# Minibinder substitutions against a Mucorales RlpA-like protein

The target is an RlpA-like double-psi beta-barrel domain-containing protein from Mucorales.

Target sequence: MRKRGGKSSGSTSGSFSGTGTWFIPSTEGGSEGACGGNNKDNAPIVAMNKEQYGDTSSKSQWCGKKLKITSGGKSTTATVTDACPECKKGDLDLTTAVFKKLGDLDKGVLDITWEVAGDD

Starting binder sequence: GLTPAERRRRRDLRRAAVYLIKQLVIAFRFLVEAIEGGSPEGERIERREIEELEARLAEVLAEIDRQ

Predicted structure:
Amino acid sequence: MRKRGGKSSGSTSGSFSGTGTWFIPSTEGGSEGACGGNNKDNAPIVAMNKEQYGDTSSKSQWCGKKLKITSGGKSTTATVTDACPECKKGDLDLTTAVFKKLGDLDKGVLDITWEVAGDD
Amino acid sequence: GLTPAERRRRRDLRRAAVYLIKQLVIAFRFLVEAIEGGSPEGERIERREIEELEARLAEVLAEIDRQ
């Protein structure tokens, strides 16, 4: 019999909403991401907020997942390779390659919704 | 040398500081917009946000100093 406390609303399934920001890995903490890889500044990647990522010194269940991120009727996909230590639940920190597909960099923030993309 | 956990902590602190500074710039921009637009509710929201971001940044900078 399965224990109580199984899958919750905070699992890797479902839809989330929050604020999207942008970052440049090499100048904002370094290119080595929390998921263990080396983040290139121009790659389509995302840093998951710490509340969903968990322990930033370890590889998360989110690592390697592709997200479909939507803002203002525009959508794009990006791969989770990092954690954002100060981001709150629902927030994502996007490389500029990803952010630019959704809105203007000079705005600095976007209202986003996101979910795990279909199995690829 | 530093352990993997210590390296990650230092990276997280640097990343946190840069993130918070960028959020402060945005919050001040929104505060100015709220003032110019005559929105007391907007001013209250952004001033509270700025206070919270400043407090958090101070904590991060103090921790960086201890490195």
């Amino acid at each position: 019999m399965r224990k109580r406390g199984g899958k919750s609303s905070g699992s890797t399934s479902g839809s989330f909403s929050g604020t999207g920001t942008w970052f440049i890995p090499s100048t904002e903490g370094g290119s080595e991401g929390a998921c263990g890889g080396n983040n290139k500044d121009n790659a389509p990647i995302v840093a998951m907020n710490k509340e969903q990522y968990g322990d930033t010194s370890s590889k998360s269940q989110w690592c390697g997942k592709k997200l479909k991120i939507t803002s203002g009727g525009k959508s794009t996909t990006a791969t989770v390779t990092d954690a954002c230590p100060e981001c709150k639940k629902g927030d994502l920190d996007l490389t500029t390659a990803v952010f630019k597909k959704l809105g203007d960099l000079d705005k600095g923030v976007l209202d986003i919704t996101w979910e795990v993309a279909g199995d690829d | 040398g530093l352990t993997p956990a210590e390296r990650r902590r230092r990276r997280d602190l640097r990343r946190a500081a840069v993130y918070l500074i960028k959020q402060l710039v945005i919050a001040f921009r929104f505060l100015v917009e709220a003032i110019e637009g005559g929105s007391p509710e907007g001013e209250r929201i952004e001033r509270r946000e700025i206070e919270e971001l400043e407090a958090r940044l101070a904590e991060v900078l103090a921790e960086i100093d201890r490195q």

All structures and outcomes here reflect how a structure prediction model sees the interface, and none is a laboratory measurement.

## Along the binder's first helix

Round 1 applies p.Arg8Ala, p.Asp12Glu and p.Leu20Ser to the starting binder, and computed binding goes down sharply. Ala8 still touches target Ser57, and Glu12 keeps the hydrogen bond to target Thr56 while adding a salt bridge to target Lys50. Ser20, however, loses leucine's packing against target Glu86, as does the binder's Arg56. Weaker cover of that glutamate may outweigh the new charge pair. The starting design remains the incumbent.

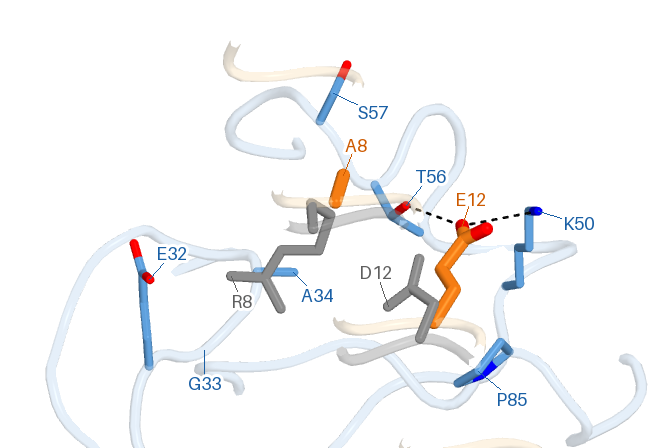
Close-up of p.Arg8Ala and p.Asp12Glu, with old side chains gray, new ones orange, and target residues, including Lys50, Thr56 and Ser57, blue. Throughout, dashed lines are the polar contacts of just the one model drawn; only those that persist from model to model count as bonds in the text.

Round 2, with p.Ala16Leu, p.Ile26Trp and p.Arg56Leu, gives a far poorer predicted binder. The model cannot place it reliably, so there are no new contacts to read. In the incumbent, Ala16 and second-helix Arg56 meet target Glu86, and Ile26 lies against target Gly108 and Val109. Crowding or the loss of Arg56's salt bridge could be responsible.

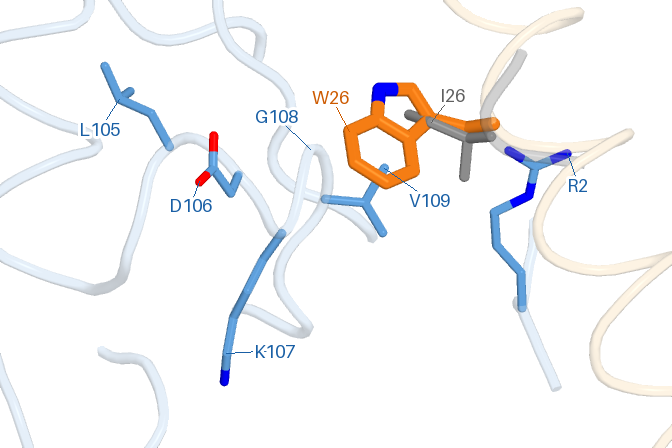
The binder's p.Ile26Trp beside target Lys107, Gly108 and Val109.

In round 3, p.Leu20Gln, p.Lys22Gln and p.Arg56Ser make the design much less likely to bind, by the model. Again no dependable arrangement emerges. The incumbent's Lys22 pairs with target Glu28 and its Arg56 with target Glu86, and neutral replacements plausibly leave those acids without partners.

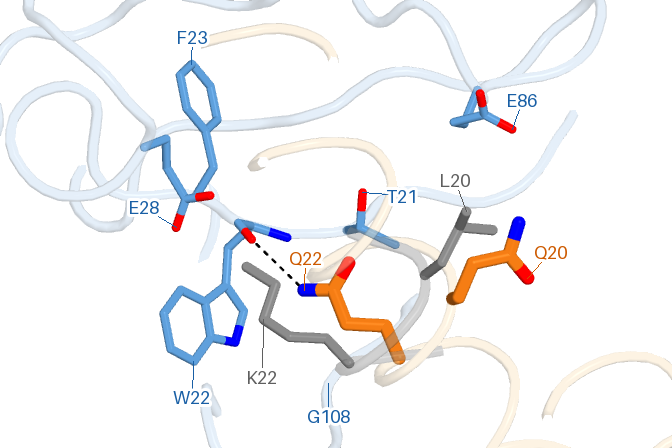
The binder's p.Lys22Gln and p.Leu20Gln with target Trp22, Glu28 and Glu86.

Round 4 combines p.Arg15Phe, p.Ile26Pro and p.Val60Ala and is computed to be unfavorable. Phe15 packs against target Phe23, Gly29, Cys84 and Pro85, but cannot reproduce arginine's salt bridges to target Asp82 and Asp93. Pro26 retains target Val109, loses Gly108 and may strain the helix. Ala60 gives up only a glancing contact with target Glu86.

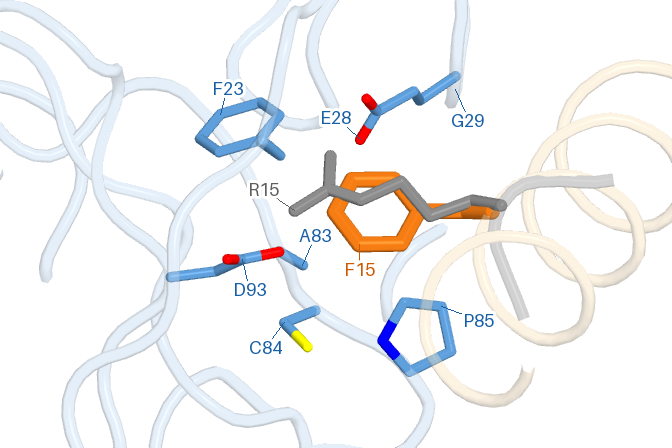
The binder's p.Arg15Phe among target Phe23, Cys84, Pro85 and Asp93.

Round 5 introduces p.Leu20Ile, p.Arg29Leu and p.Phe30Tyr, and computed binding goes down. Ile20 preserves packing on target Glu86. Leu29 loses the hydrogen bond to the backbone of target Lys107, while Tyr30 turns from target Val109 to Arg2. The binder's Ile26 also leaves Val109. New salt bridges from its second helix to target Arg2 and Arg4 apparently do not compensate.

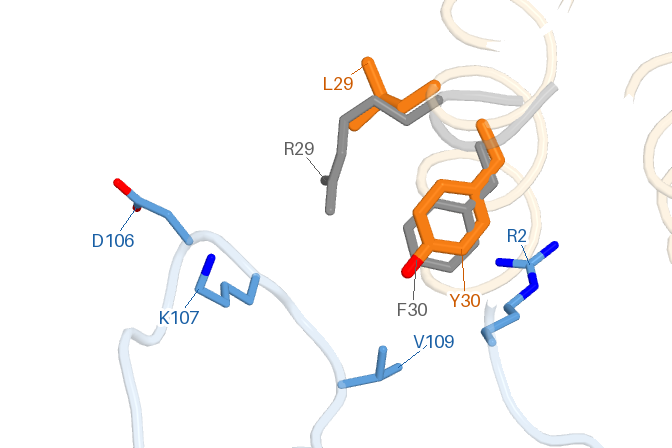
The binder's p.Phe30Tyr and p.Arg29Leu near target Arg2, Lys107 and Val109.

## Around target Asp82 and the glycine-rich loop

Round 6 brings p.Arg11Lys, p.Arg15Glu and p.Leu20Val, yielding a much poorer predicted binder. Lys11 stays against target Gly29 but loses arginine's links to target Asp82 and the Glu32 backbone. Val20 only grazes target Glu86. Glu15 places a negative charge near target Asp82, so repulsion where there was attraction is a likely contributor.

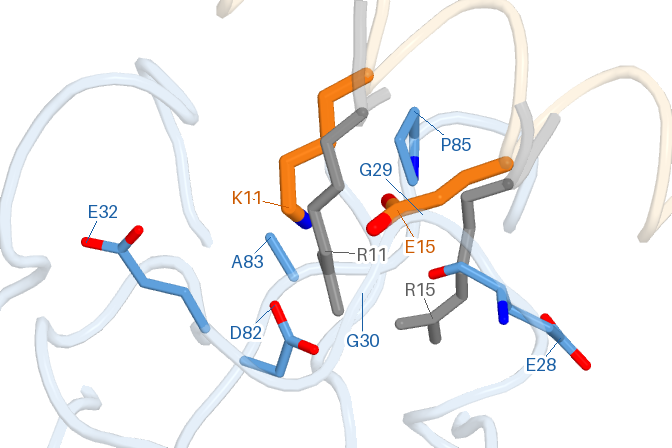
The binder's p.Arg15Glu and p.Arg11Lys beside target Gly29, Glu32 and Asp82.

Round 7 makes p.Arg11His, p.Ile26Val and p.Ser39Asp, and computed binding goes up. His11 gives up arginine's polar contacts and rests against target Gly29 and Gly30, while the binder's Arg8 takes over the salt bridge to target Asp82. A compact ring may suit this loop, where glycines leave the backbone exposed, and make room for Arg8. Val26 keeps target Val109, and Asp39 sits in a binder loop without lasting target contact. No single substitution can claim the gain, and all three enter the new incumbent.

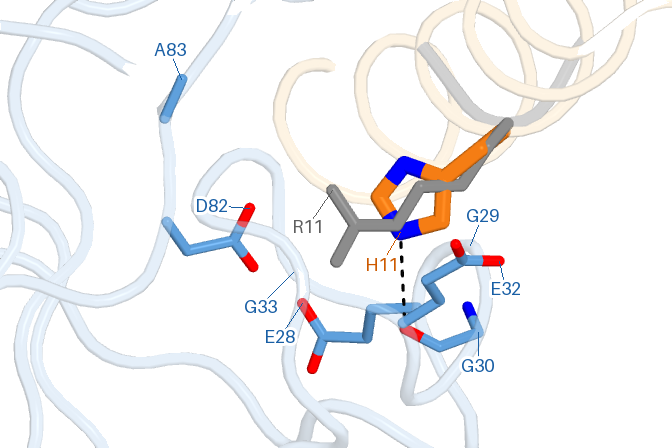
The binder's p.Arg11His with target Gly29, Gly30, Glu32 and Asp82.

## The middle of the binding helix and its flanks

With p.Asp12Leu, p.Tyr19Met and p.Leu20Gln, round 8 is less likely to bind than the incumbent, by the model. Leu12 touches target Thr56 and Ala83 but cannot make aspartate's hydrogen bond. Met19 stays near target Cys84 and Glu86, losing tyrosine's reach to Thr21 and Cys87. Although Gln20 hydrogen-bonds to target Glu86, the binder shifts and its Arg8 loses target Asp82. The replaced residues may help hold the helix in register.

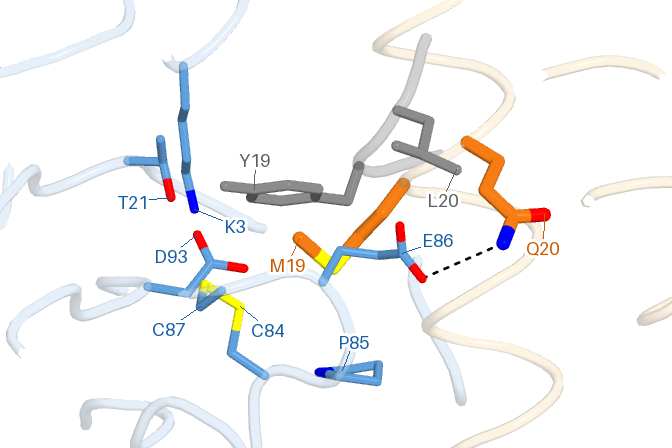
The binder's p.Tyr19Met and p.Leu20Gln with target Thr21, Cys84, Glu86 and Cys87.

Round 9, comprising p.Lys22Phe, p.Arg29Lys and p.Phe30Trp, is computed to be strongly unfavorable. Phe22 packs on target Trp22 and Gly108, but forfeits the salt bridge to target Glu28 and the hydrogen bond to the Trp22 backbone. Lys29 bonds to the backbone of target Asp106 instead of Lys107, and Trp30 spreads over target Arg2, Arg4 and Val109. The binder's Arg8 also loses target Asp82. Added aromatic surface seems a poor exchange for these polar links.

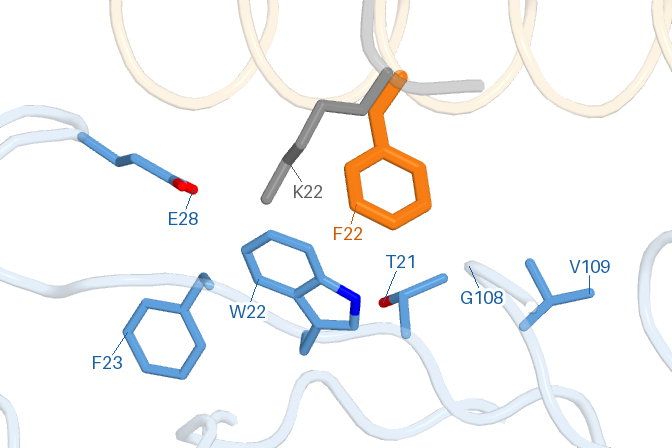
The binder's p.Lys22Phe near target Trp22, Glu28 and Gly108.

Computed binding goes down steeply in round 10, under p.Asp12Arg, p.Val18Arg and p.Arg29Leu. The model finds no convincing placement, leaving the cause open. The substitutions remove side chains that hydrogen-bond to target Thr56 and Lys107 and pack on target Glu28. They also add positive charge to an already arginine-rich stretch of helix.

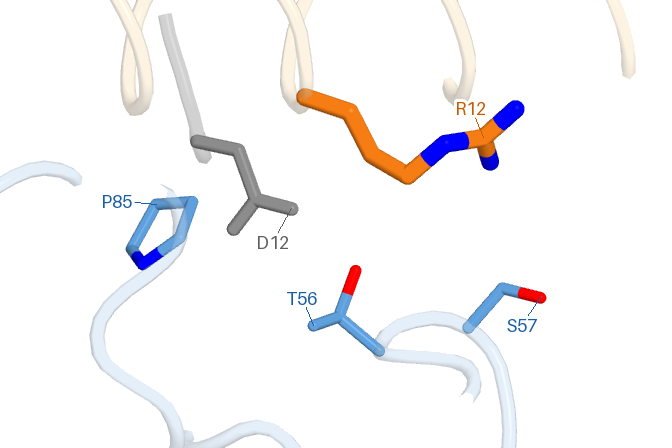
The binder's p.Asp12Arg beside target Thr56, Ser57 and Pro85.

Round 11 tests p.His11Arg, p.Val18Arg and p.Tyr19Ser, and the result is a far poorer predicted binder. Ser19 only brushes target Cys84, Glu86 and Cys87, which tyrosine covers. Arg18 trades packing on target Glu28 for a hydrogen bond to the Thr27 backbone, and Arg11 displaces the binder's Arg8 as partner of the target's Glu32 backbone. The whole binder shifts, perhaps for lack of the tyrosine's support.

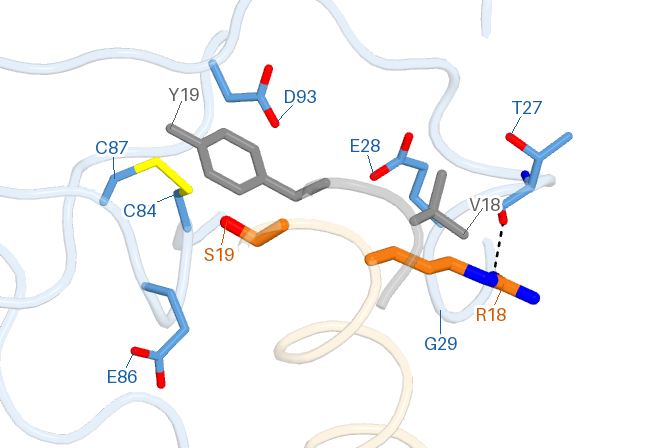
The binder's p.Tyr19Ser and p.Val18Arg with target Thr27, Glu28, Cys84 and Glu86.

Round 12 carries p.Val18Phe, p.Phe28His and p.Phe30Leu, and is computed to be favorable. Phe18 packs on target Glu28 as valine does, and its broad ring may cover that residue's aliphatic stem better. Binder position 28 has no stable target contact before or after, Leu30 lets go of target Val109, and the binder's Arg29 comes near the like charge of target Lys107. These contacts do not clearly explain the gain. All three substitutions pass into the incumbent.

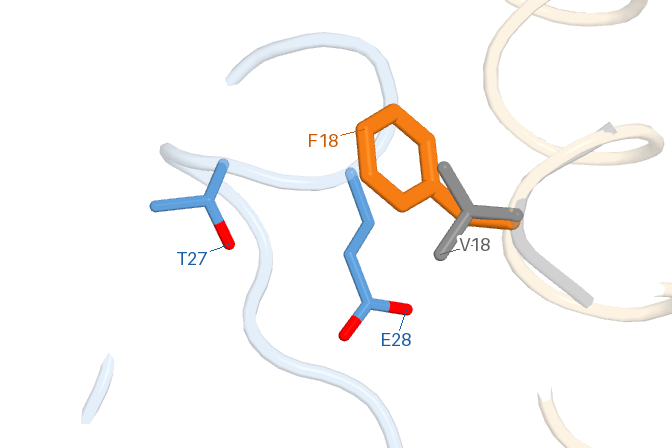
The binder's p.Val18Phe beside target Thr27 and Glu28.

## The binder's N-terminal turns and the target's Pro85 loop

Round 13 applies p.His11Arg, p.Ala16Met and p.Val26Ile, and computed binding goes down. Met16 adds target Pro85 to alanine's contact with Glu86, and Ile26 meets the same residues as valine. Arg11 loses histidine's packing and backbone hydrogen bond at target Gly30, reaching target Ala34 and Thr56 instead. The binder's Arg8 loses those very residues, along with the target's Glu32 backbone, suggesting that the arginines compete for space.

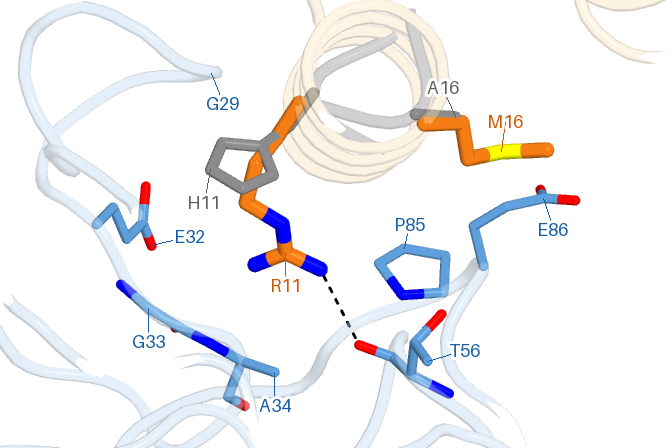
The binder's p.His11Arg and p.Ala16Met with target Gly29, Ala34, Thr56, Pro85 and Glu86.

In round 14, p.Pro4Lys, p.Ala16Ser and p.Leu53Lys leave computed binding essentially unchanged. Ser16 keeps alanine's packing on target Glu86 and adds a hydrogen bond, so a small polar residue appears tolerated. Lys4 only skims target Ser57, and binder position 53 stays clear of the target. The incumbent stands.

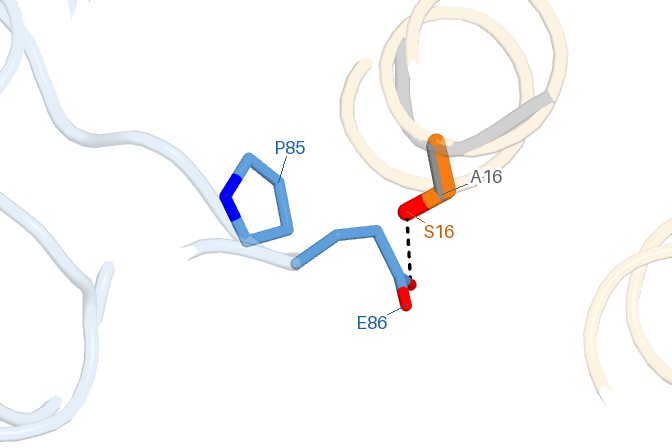
The binder's p.Ala16Ser next to target Pro85 and Glu86.

Round 15 joins p.His11Arg, p.Phe18Arg and p.Glu52Arg, and is much less likely to bind, by the model. Arg11 forms a salt bridge with target Asp82, but again takes the Glu32 backbone from the binder's Arg8. Arg18 moves from target Glu28 to Thr27, and the binder's Lys22 loses its salt bridge to Glu28. Arg52 approaches target Arg4 and Lys88, probably a repulsive encounter. Extra positive charge seems unhelpful without a suitable place to sit.

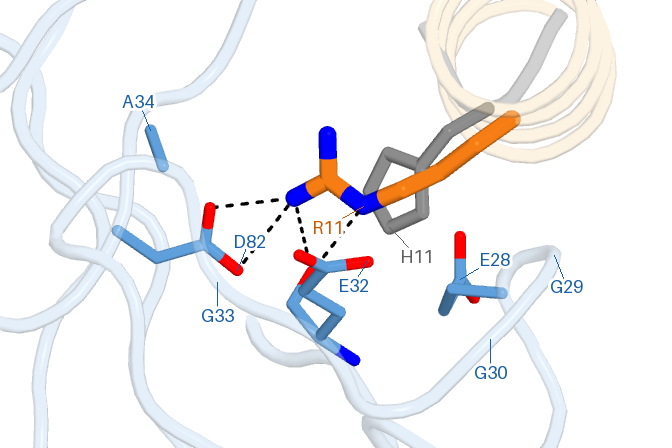
The binder's p.His11Arg among target Gly29, Gly30, Glu32 and Asp82.

## The target's acidic residues and the surface near Val109

Round 16, with p.Arg15Asn, p.Val26Phe and p.Arg56Asn, is computed to be highly unfavorable. No reliable bound arrangement appears. Short, neutral asparagines cannot replace the salt bridges to target Asp82, Asp93 and Glu86, and Phe26 may be too bulky for the place valine occupies at target Gly108 and Val109. These explanations cannot be separated.

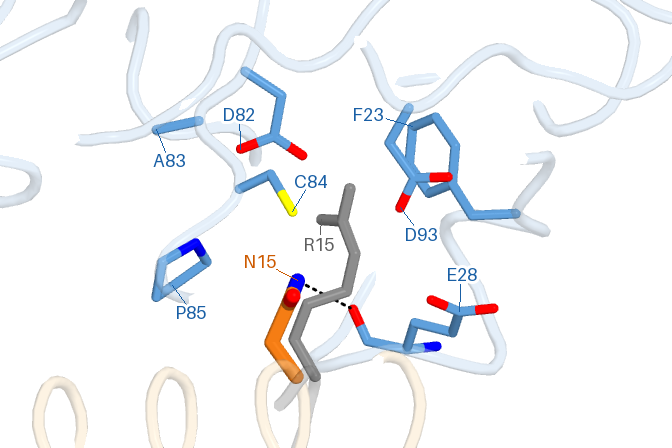
The binder's p.Arg15Asn with target Phe23, Asp82, Pro85 and Asp93.

Round 17 uses p.Arg15Trp, p.Leu20Asn and p.Arg29Ser, and computed binding goes down by a wide margin. Trp15 packs extensively, including against target Phe23, Ala47 and Cys84, and hydrogen-bonds to target Asp93. Yet it brings no charge to balance the target's aspartates. Asn20 exchanges packing on target Glu86 for a hydrogen bond, and Ser29 loses target Lys107. Filling the space at binder position 15 does not appear to offset these losses.

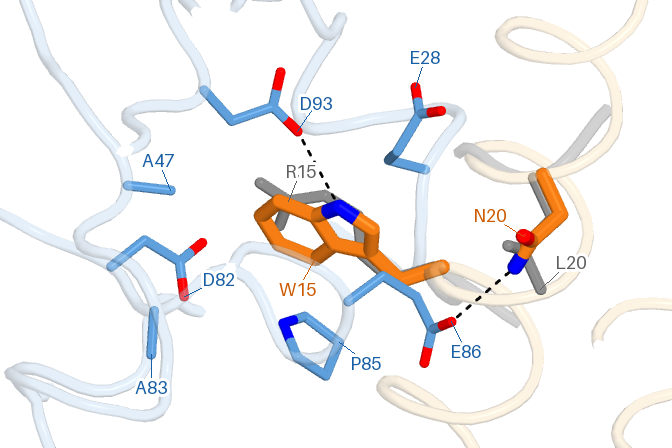
The binder's p.Arg15Trp and p.Leu20Asn with target Ala47, Asp82, Glu86 and Asp93.

A far poorer predicted binder comes from round 18's p.Arg15Tyr, p.Ala16Tyr and p.Val26Asp. The model does not settle on a placement. Possible causes include the missing salt bridges to target Asp82 and Asp93, a large ring crowding target Glu86, and a charge against the nonpolar target Val109.

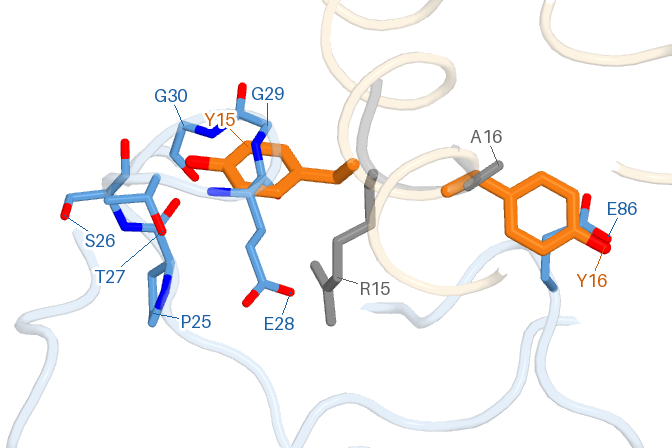
The binder's p.Arg15Tyr and p.Ala16Tyr, overlaid on the incumbent's pose, near target Thr27, Glu28, Gly29 and Glu86.

Round 19 introduces p.Leu20Tyr, p.Lys22Arg and p.Gln23Tyr, making the design far less likely to bind, by the model. Arg22 still packs on target Trp22 but, despite its charge, loses lysine's backbone hydrogen bond there and the salt bridge to target Glu28. Tyr20 packs on and hydrogen-bonds to target Glu86, while the binder's Arg56 loses that partner. Tyr23 presses on target Thr21 and Val109, which glutamine only grazes, and the binder's Tyr19 leaves Thr21. The new rings may be displacing established contacts.

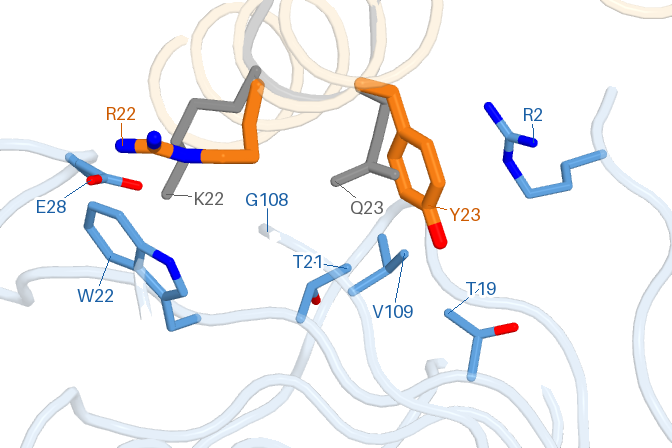
The binder's p.Lys22Arg and p.Gln23Tyr with target Thr21, Trp22, Glu28 and Val109.

## The interface as a whole

The best design is the incumbent from round 12, carrying p.Arg11His, p.Val18Phe, p.Ile26Val, p.Phe28His, p.Phe30Leu and p.Ser39Asp. It is a better predicted binder than the start, with a confidently modelled interface.

Its sequence is: GLTPAERRRRHDLRRAAFYLIKQLVVAHRLLVEAIEGGDPEGERIERREIEELEARLAEVLAEIDRQ

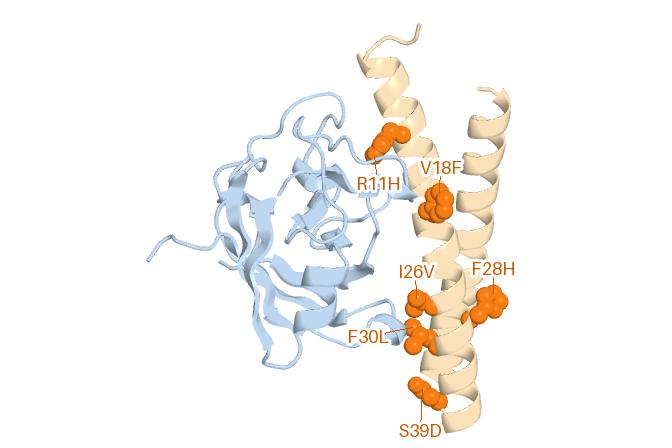
The whole complex, with the target pale blue, the binder pale orange and side chains that differ from the start as orange spheres.

The predictions favor a helix that meets the target's acids with precisely placed positive charges, though no substitution is tested alone. Binder Arg15 pairs with target Asp82 and Asp93, Arg8 with Asp82, Lys22 with Glu28, and second-helix Arg56 with Glu86. Binder Asp12 and Arg29 add hydrogen bonds to target Thr56 and the Lys107 backbone.

Between these anchors, the model prefers a compact His11 against the target's glycine loop, Phe18 over target Glu28, and Tyr19 across target Thr21, Cys84, Glu86 and Cys87. It also favors Leu20 and a small alanine or serine at binder position 16 against target Glu86, with a modest nonpolar Val26 at target Gly108 and Val109.

The predictions argue against replacing binder Arg15, Lys22 or Arg56, adding arginine at binder positions 11, 12, 18 or 52, and enlarging positions 16 or 26. Extra packing or new hydrogen bonds are not expected to help when they cost the established charge pairs.